Side-chain substitutions in a nanobody designed against a Chitiniphilus protein

The target was a nucleotidyltransferase domain-containing protein from Chitiniphilus, possibly represented by a single domain. Its site was a helical surface mixing aromatic, aliphatic and charged side chains.

Target sequence: MSMEISNTWRRNELKVKLESLSDRGYQERVWVEGIMPHGVVHDDFDLAVHFIFDDTDLADDIQSCIGEFLFNQYEVDCVALVVKSIDVVFDRYGINRSDGFYIKTPEWDDVVFYAGKALSKLNELDEK

Starting nanobody sequence: EVQLVESGGGLVQAGGSLRLSCVASGIEFETHYFAWYRQPPGNERDWVATILGGSIFYADSVKGRFTVSRDNAKNTLYLQMNSLEPEDTATYYCWDIRSDIWGQGTLVTVSS

Modelled complex:
């Protein structure tokens, strides 16, 4: 059990992805309407997908992220539900839909909810 | 209102077995995700196991000895604990991750 992480940059990137996944207004404004925040060249759902499924082990072996950019199993349990909620959306609708399509599905409510919950837990542990 | 109630704890000799139950109310049990944690006396909560739908994950210290199962008809999560060791002594909690609700715990004491 480690109270330290080796990759603070990746942890910060995770928090940014969780914030965007938990914010419907941001998703509509940025992902659907293309109105980027100041200083941001581009953002969409696909960047979160690549971070979770391709760039990190969050989807393939989330336990291995402990010590790298997650502190403990408590964080793993919270983040794993974000991954699971996205899997449910992809299992039902496929992976080739627009961002506007995904965010309007009933199953997207769980993505938003679990992303917010996971972000809150990461923030809580960062303050300890 | 979401409530989780653990039961089945008690005193058991090393090598023995116990089955813990966690009964949930106020939720649609089938759509929720759960974990078992334990808190040894004077220590922090330790992860035991997590059930995510059909996938179940165990801490290395309990693999092969503990089994999680669920009975959706009874809104109940189970933890079967076999080959108990004194190091398994703890208060055991179930956690509904979706609602962020914990049970009040059930004490397991494993004597040598």
């Amino acid at each position: 059990m480690s109270m330290e992480i080796s990759n603070t940059w990746r942890r910060n990137e995770l928090k940014v992805k969780l914030e965007s996944l938990s914010d419907r207004g941001y998703q509509e404004r940025v992902w659907v309407e293309g109105i980027m925040p100041h200083g941001v060249v581009h953002d969409d759902f696909d960047l979160a997908v690549h971070f979770i499924f391709d760039d990190t082990d969050l989807a393939d072996d989330i336990q291995s992220c402990i010590g790298e950019f997650l502190f403990n199993q408590y964080e793993v349990d919270c983040v794993a539900l974000v991954v699971k909620s996205i899997d449910v959306v992809f299992d039902r609708y496929g992976i080739n839909r627009s961002d506007g399509f995904y965010i309007k599905t009933p199953e997207w409510d769980d993505v938003v909810f679990y992303a917010g919950k996971a972000l809150s837990k990461l923030n809580e542990l960062d303050e300890k | 209102e979401v409530q989780l109630v653990e039961s089945g704890g008690g005193l058991v000799q090393a090598g023995g077995s116990l089955r813990l139950s966690c009964v949930a109310s106020g939720i649609e049990f089938e759509t929720h995700y759960f974990a078992w944690y334990r808190q040894p006396p004077g220590n922090e909560r330790d992860w035991v196991a997590t059930i995510l739908g059909g996938s179940i994950f165990y801490a290395d210290s309990v693999k092969g000895r503990f089994t999680v199962s669920r009975d959706n008809a009874k809104n109940t999560l189970y933890l079967q604990m076999n080959s108990l060791e004194p190091e398994d002594t703890a208060t055991y909690y179930c956690w509904d991750i979706r609602s962020d609700i914990w049970g009040q715990g059930t004490l397991v004491t494993v004597s040598s």

Residues were numbered sequentially along each chain, not by an antibody convention. All structures and effects on binding came from a prediction model's assessment of the interface, and none was measured. Each step applied substitutions to the reference, the best nanobody so far, initially the starting design. In that design, framework residues Y37, W47 and W102 lay around the target's Q63, Q73, Y74 and D77, CDR1 and CDR2 met its L81, and CDR3 stretched from its Y74 to its K117.

The first step combined T50Y, I97K and S99F, and computed binding fell sharply. T50 in CDR2 had hydrogen-bonded to the target's D77, while I97 in CDR3 had rested against D77 and L81; S99 had no stable contact. The variant could not be placed reliably, so the effects of a bulky ring at 50 and a charge at 97 remained uncertain.

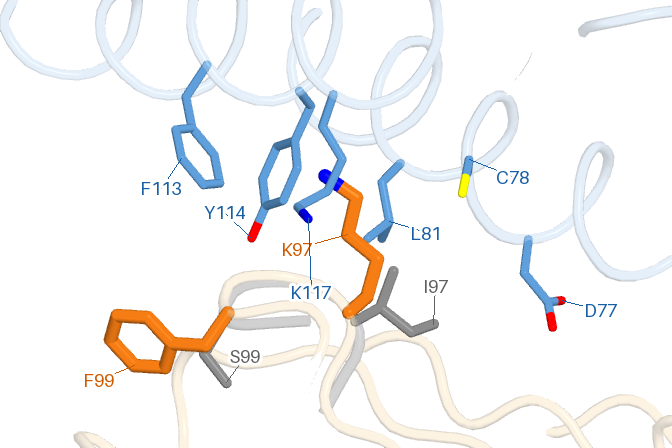
I97K and S99F overlaid on the earlier pose near target D77, L81 and Y114, with old side chains gray, new ones orange and target residues blue. In every panel, a dashed line is a polar contact in that particular model; the text goes by what most predictions agree on, which may be fewer bonds.

Y33V with T50K was predicted to bind far worse and gave no dependable pose. Valine removed the CDR1 ring that had lain against the target's L81 and K84. Lysine might have complemented the target's D77, but was perhaps too long for the space threonine occupied.

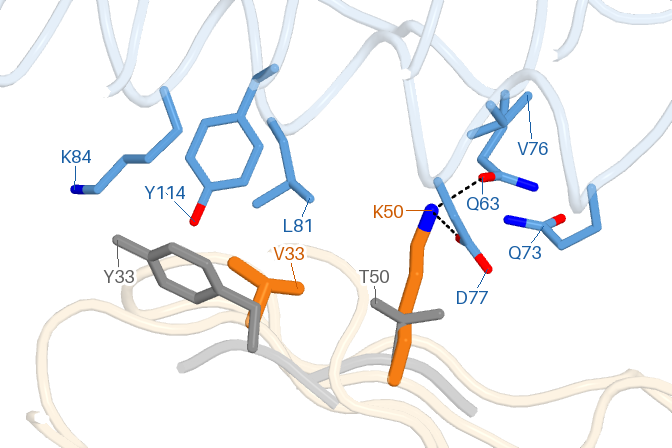
T50K and Y33V with target D77, L81 and K84.

The third step, A35S, T50P and R98Y, was inferior by the score, with an uncertain binding geometry. A35 in CDR1 had only grazed the target's D77, and proline lacked the hydroxyl of T50. Tyrosine could not replace the charge of R98, a CDR3 residue that had formed a salt bridge with the target's D110, packed against F113 and Y114, and hydrogen-bonded to Y114.

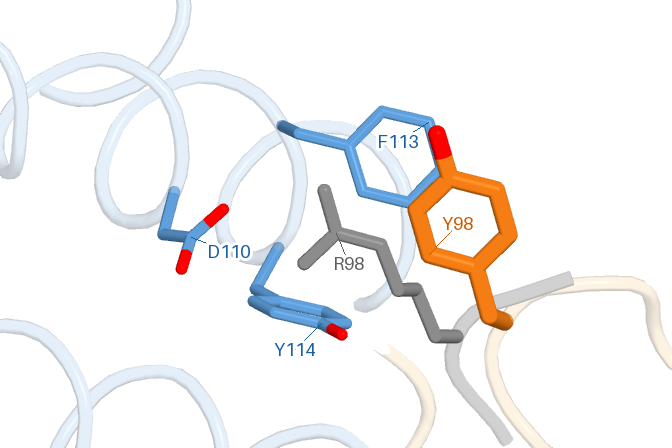
R98Y with target D110, F113 and Y114.

With R98I and D100W, computed binding dropped steeply. These CDR3 residues had paired with the target's D110 and K117, respectively. Hydrophobic replacements could sustain neither salt bridge, a plausible reason why no convincing complex emerged.

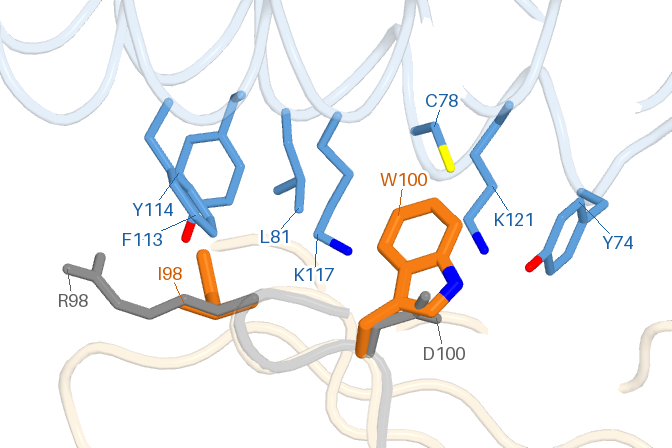
R98I and D100W overlaid on the earlier pose near target F113, Y114 and K117.

W95R, I97R and R98I together were far inferior by the score. In CDR3, W95 had covered the target's Y74, D77 and C78, adjoining the patch under I97. The substitutions put charges at two packing positions and removed the charge facing the target's D110, although the pose was too uncertain to reveal new contacts.

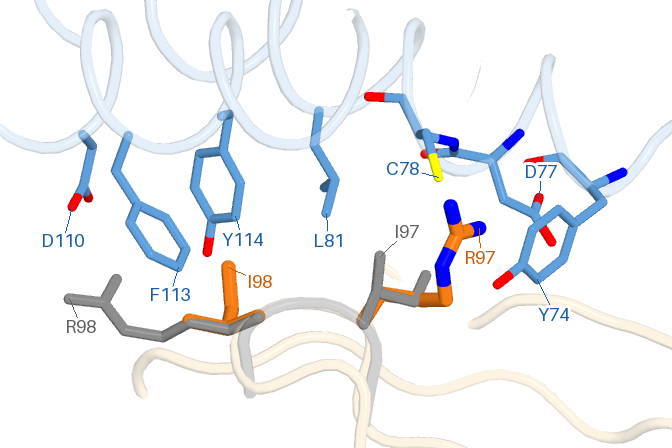
I97R and R98I overlaid on the earlier pose near target D77, L81 and D110.

The sixth step introduced E30D, Y33H and L52I, and the variant was predicted to bind better. Histidine kept the contact with the target's L81 but relinquished K84, while isoleucine in CDR2 reached both, where leucine had met only L81. Neither acid at CDR1 position 30 engaged the target consistently. The branched isoleucine may have fitted the helix more closely, but its contribution was not isolated. This design became the reference.

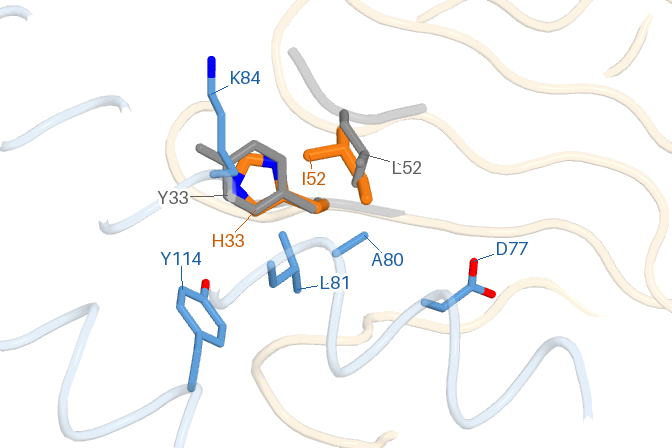
L52I and Y33H with target A80, L81 and K84.

A35L, W95D and D100R sent computed binding far down and left the pose unresolved. Aspartate replaced a large ring beside the target's Y74 and D77, where it risked repelling D77. Leucine added bulk near the same acid, and arginine faced the like-charged target K117, which D100 only brushed in this reference.

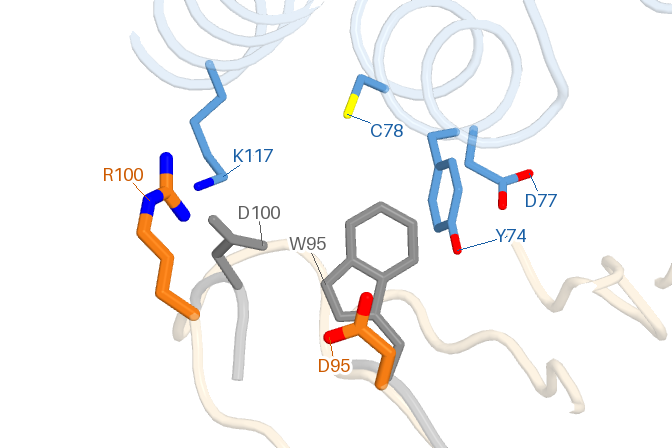
D100R and W95D overlaid on the earlier pose near target Y74, D77 and K117.

T31K with F57W proved superior by the score. CDR1 position 31 remained in marginal contact with the target's Y114. In CDR2, tryptophan just reached the target's Q63 and A80, whereas phenylalanine had made no lasting contact. These faint contacts did little to explain the gain, but both substitutions were carried forward.

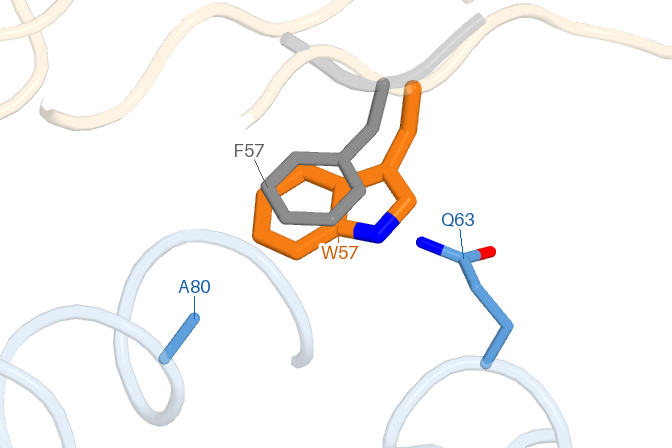
F57W with target Q63 and A80.

In the ninth step, G53L and R98Y lowered computed binding. Leucine in CDR2 packed against the target's K84, which glycine had scarcely reached, and the nanobody's S55 gained a hydrogen bond to it. Y98 still lay against the target's F113 and Y114 but lost the D110 salt bridge and Y114 hydrogen bond, losses that apparently outweighed the additions.

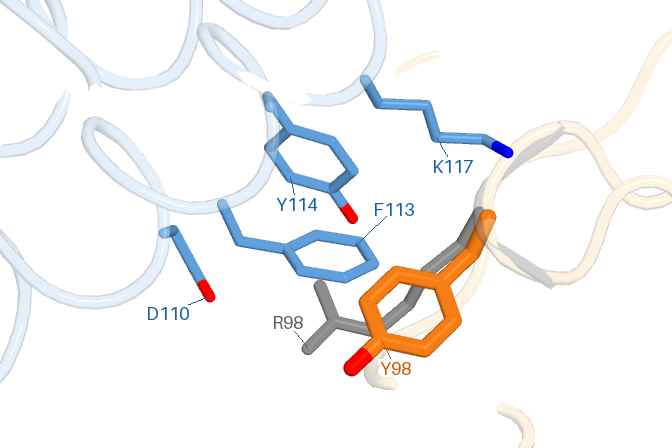
R98Y with target D110, F113, Y114 and K117.

A variant carrying G53S, W57Y and R98Y was predicted to bind much worse. Serine remained peripheral to the target's K84, and Y57 lost tryptophan's light contacts. The backbone of Y98 hydrogen-bonded to the target's K117, but arginine's polar interactions were again missing, this time without any compensation at K84.

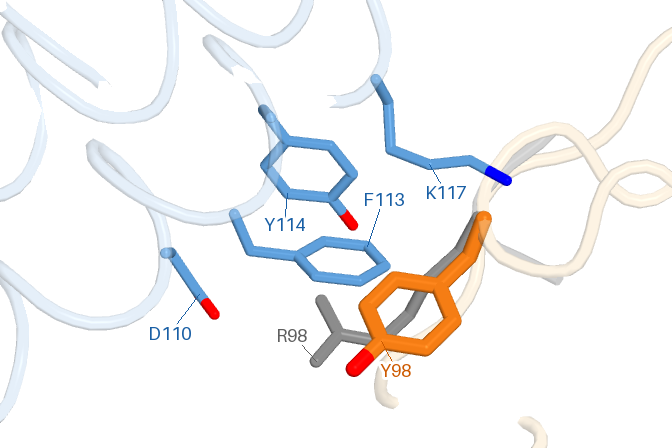
R98Y with target D110, F113, Y114 and K117.

Computed binding declined greatly with W57V and I97Q, and no trustworthy pose was obtained. Valine shortened a side chain that had only just reached the target. Glutamine put a polar amide where isoleucine had covered the target's D77 and L81, probably a poor match for the leucine.

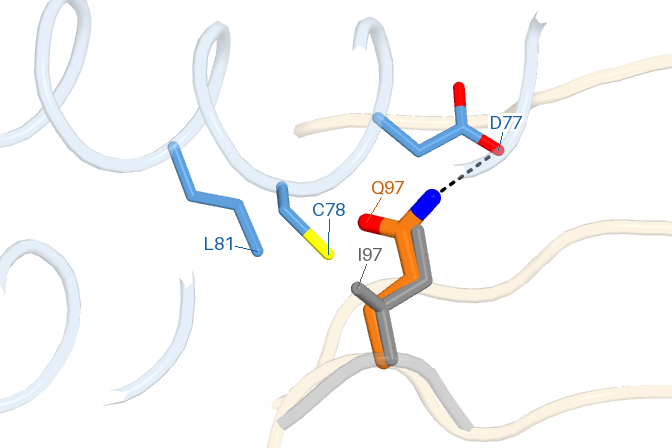
I97Q with target D77, C78 and L81.

The twelfth step, K31N with I52T, was markedly inferior by the score. Asparagine skimmed the target's Y114 as lysine had. Threonine preserved isoleucine's branching and its contact with the target's L81 but lost K84, suggesting that a smaller, more polar residue covered this patch inadequately.

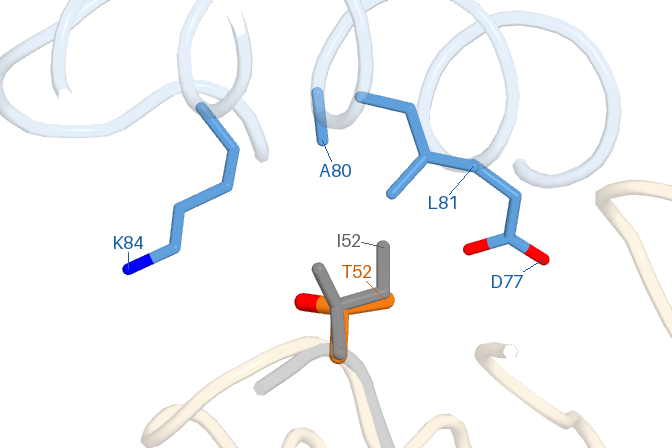
I52T with target A80, L81 and K84.

K31D, R98L and D100S were together predicted to bind far worse. Position 31 stayed peripheral, and serine gave up a tenuous contact with the target's K117. L98 packed against the target's F113 and Y114 and hydrogen-bonded to K117 through its backbone, yet lacked the D110 salt bridge and Y114 hydrogen bond. As with tyrosine, packing alone seemed insufficient.

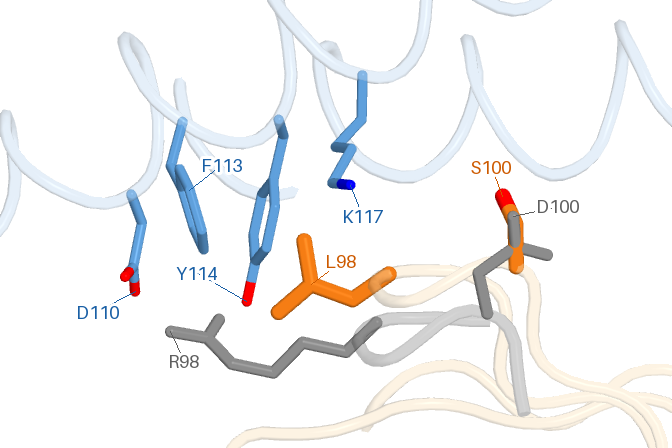
R98L and D100S with target D110, F113, Y114 and K117.

With G53D and W57R, computed binding went up. D53 packed against the target's K84 and formed a salt bridge with it. R57 replaced tryptophan's glancing contacts with a hydrogen bond to the target's Q63 and a salt bridge to D77. Two marginal CDR2 positions had thus acquired oppositely charged partners, the likely source of their joint gain, and the variant became the reference.

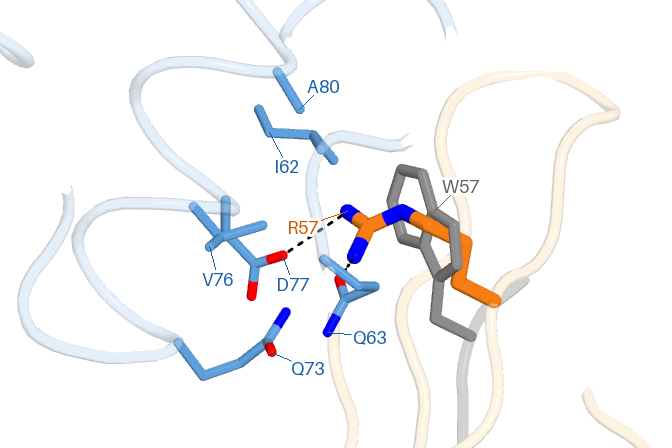
W57R with target Q63, D77 and A80.

I52L with I97Q was far inferior by the score. Restoring leucine kept contact with the target's L81 and K84 but lost A80, which I52 reached in this reference. Q97 retained L81 but lost D77, and the nanobody's W47 no longer packed against the target's Q63. A new salt bridge from the nanobody's D100 to the target's K121 apparently could not offset the thinner packing.

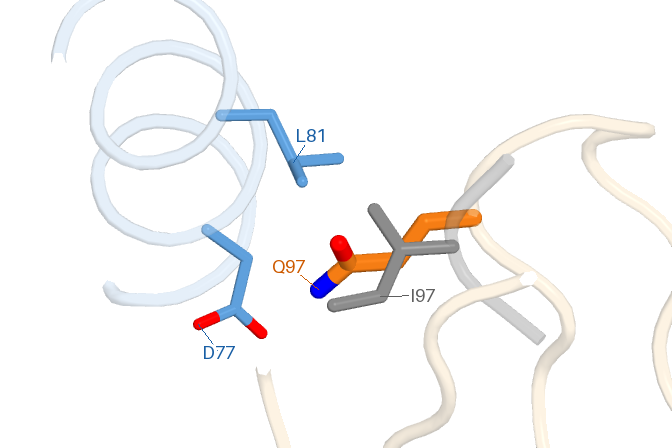
I97Q with target D77 and L81.

The sixteenth step paired T50D with R57K, and computed binding went down heavily. Aspartate replaced a hydrogen bond to the target's D77 with a nearby like charge. Lysine, though still positive, held neither Q63 nor D77 on the target, perhaps for want of arginine's reach and multiple hydrogen-bond donors. The nanobody's W47 also lost its packing against Q63.

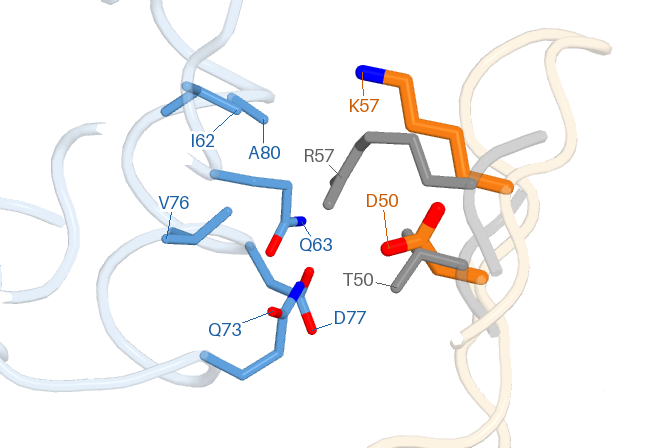
R57K and T50D with target Q63 and D77.

I52W and R98K yielded a design predicted to bind much worse. Tryptophan contacted the same target residues as isoleucine, A80, L81 and K84, so any cost of its bulk was not evident from the contacts. K98 remained against the target's F113 and Y114 but lost both the D110 salt bridge and the Y114 hydrogen bond, suggesting that positive charge could not stand in for the guanidinium group.

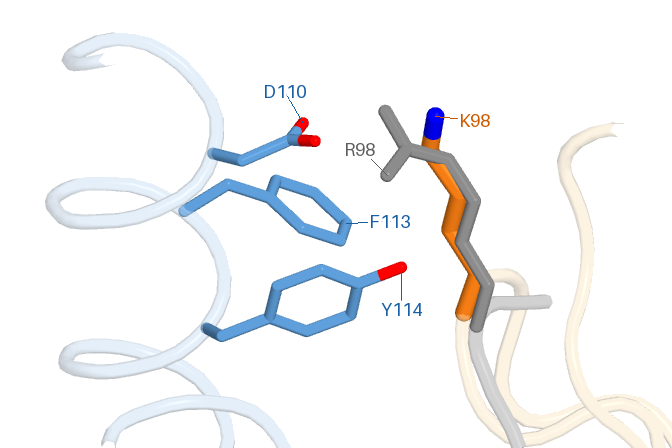
R98K with target D110, F113 and Y114.

The best design was that of the fourteenth step, differing from the start by E30D, T31K, Y33H, L52I, G53D and F57R. It was predicted to bind far better than the starting nanobody, with a confidently modelled interface.

Final sequence: EVQLVESGGGLVQAGGSLRLSCVASGIEFDKHHFAWYRQPPGNERDWVATIIDGSIRYADSVKGRFTVSRDNAKNTLYLQMNSLEPEDTATYYCWDIRSDIWGQGTLVTVSS

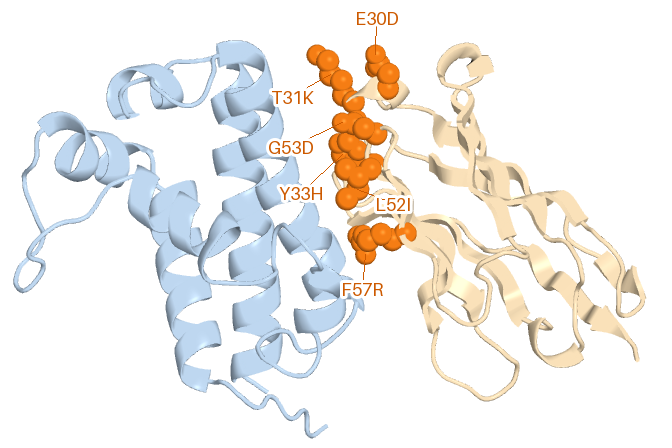
The final complex, with the target pale blue, the nanobody pale orange and side chains differing from the start as orange spheres.

The predictions favored a binder that surrounded the target's D77 with a small hydroxyl residue at 50, hydrogen bonds or charge pairing from Y37 and R57, and packing from W95 and I97. Aromatic residues at 37, 47, 95 and 102 covered the target's Q63, Q73 and Y74, while isoleucines at 52 and 97, alongside H33, suited its L81. Complementary charges completed the interface: aspartate at 53 for the target's K84, and arginines at 57 and 98 for its D77 and D110, with R98 also engaging F113 and Y114.

The predictions disfavored lysine in place of either arginine, uncharged residues at 98, polar or charged residues at 52, 95 and 97, and bulk or charge at 50, particularly an acid facing the target's D77. Because substitutions were always combined, these preferences were inferences, best supported at positions 50, 97 and 98, where several different replacements each accompanied poorer computed binding.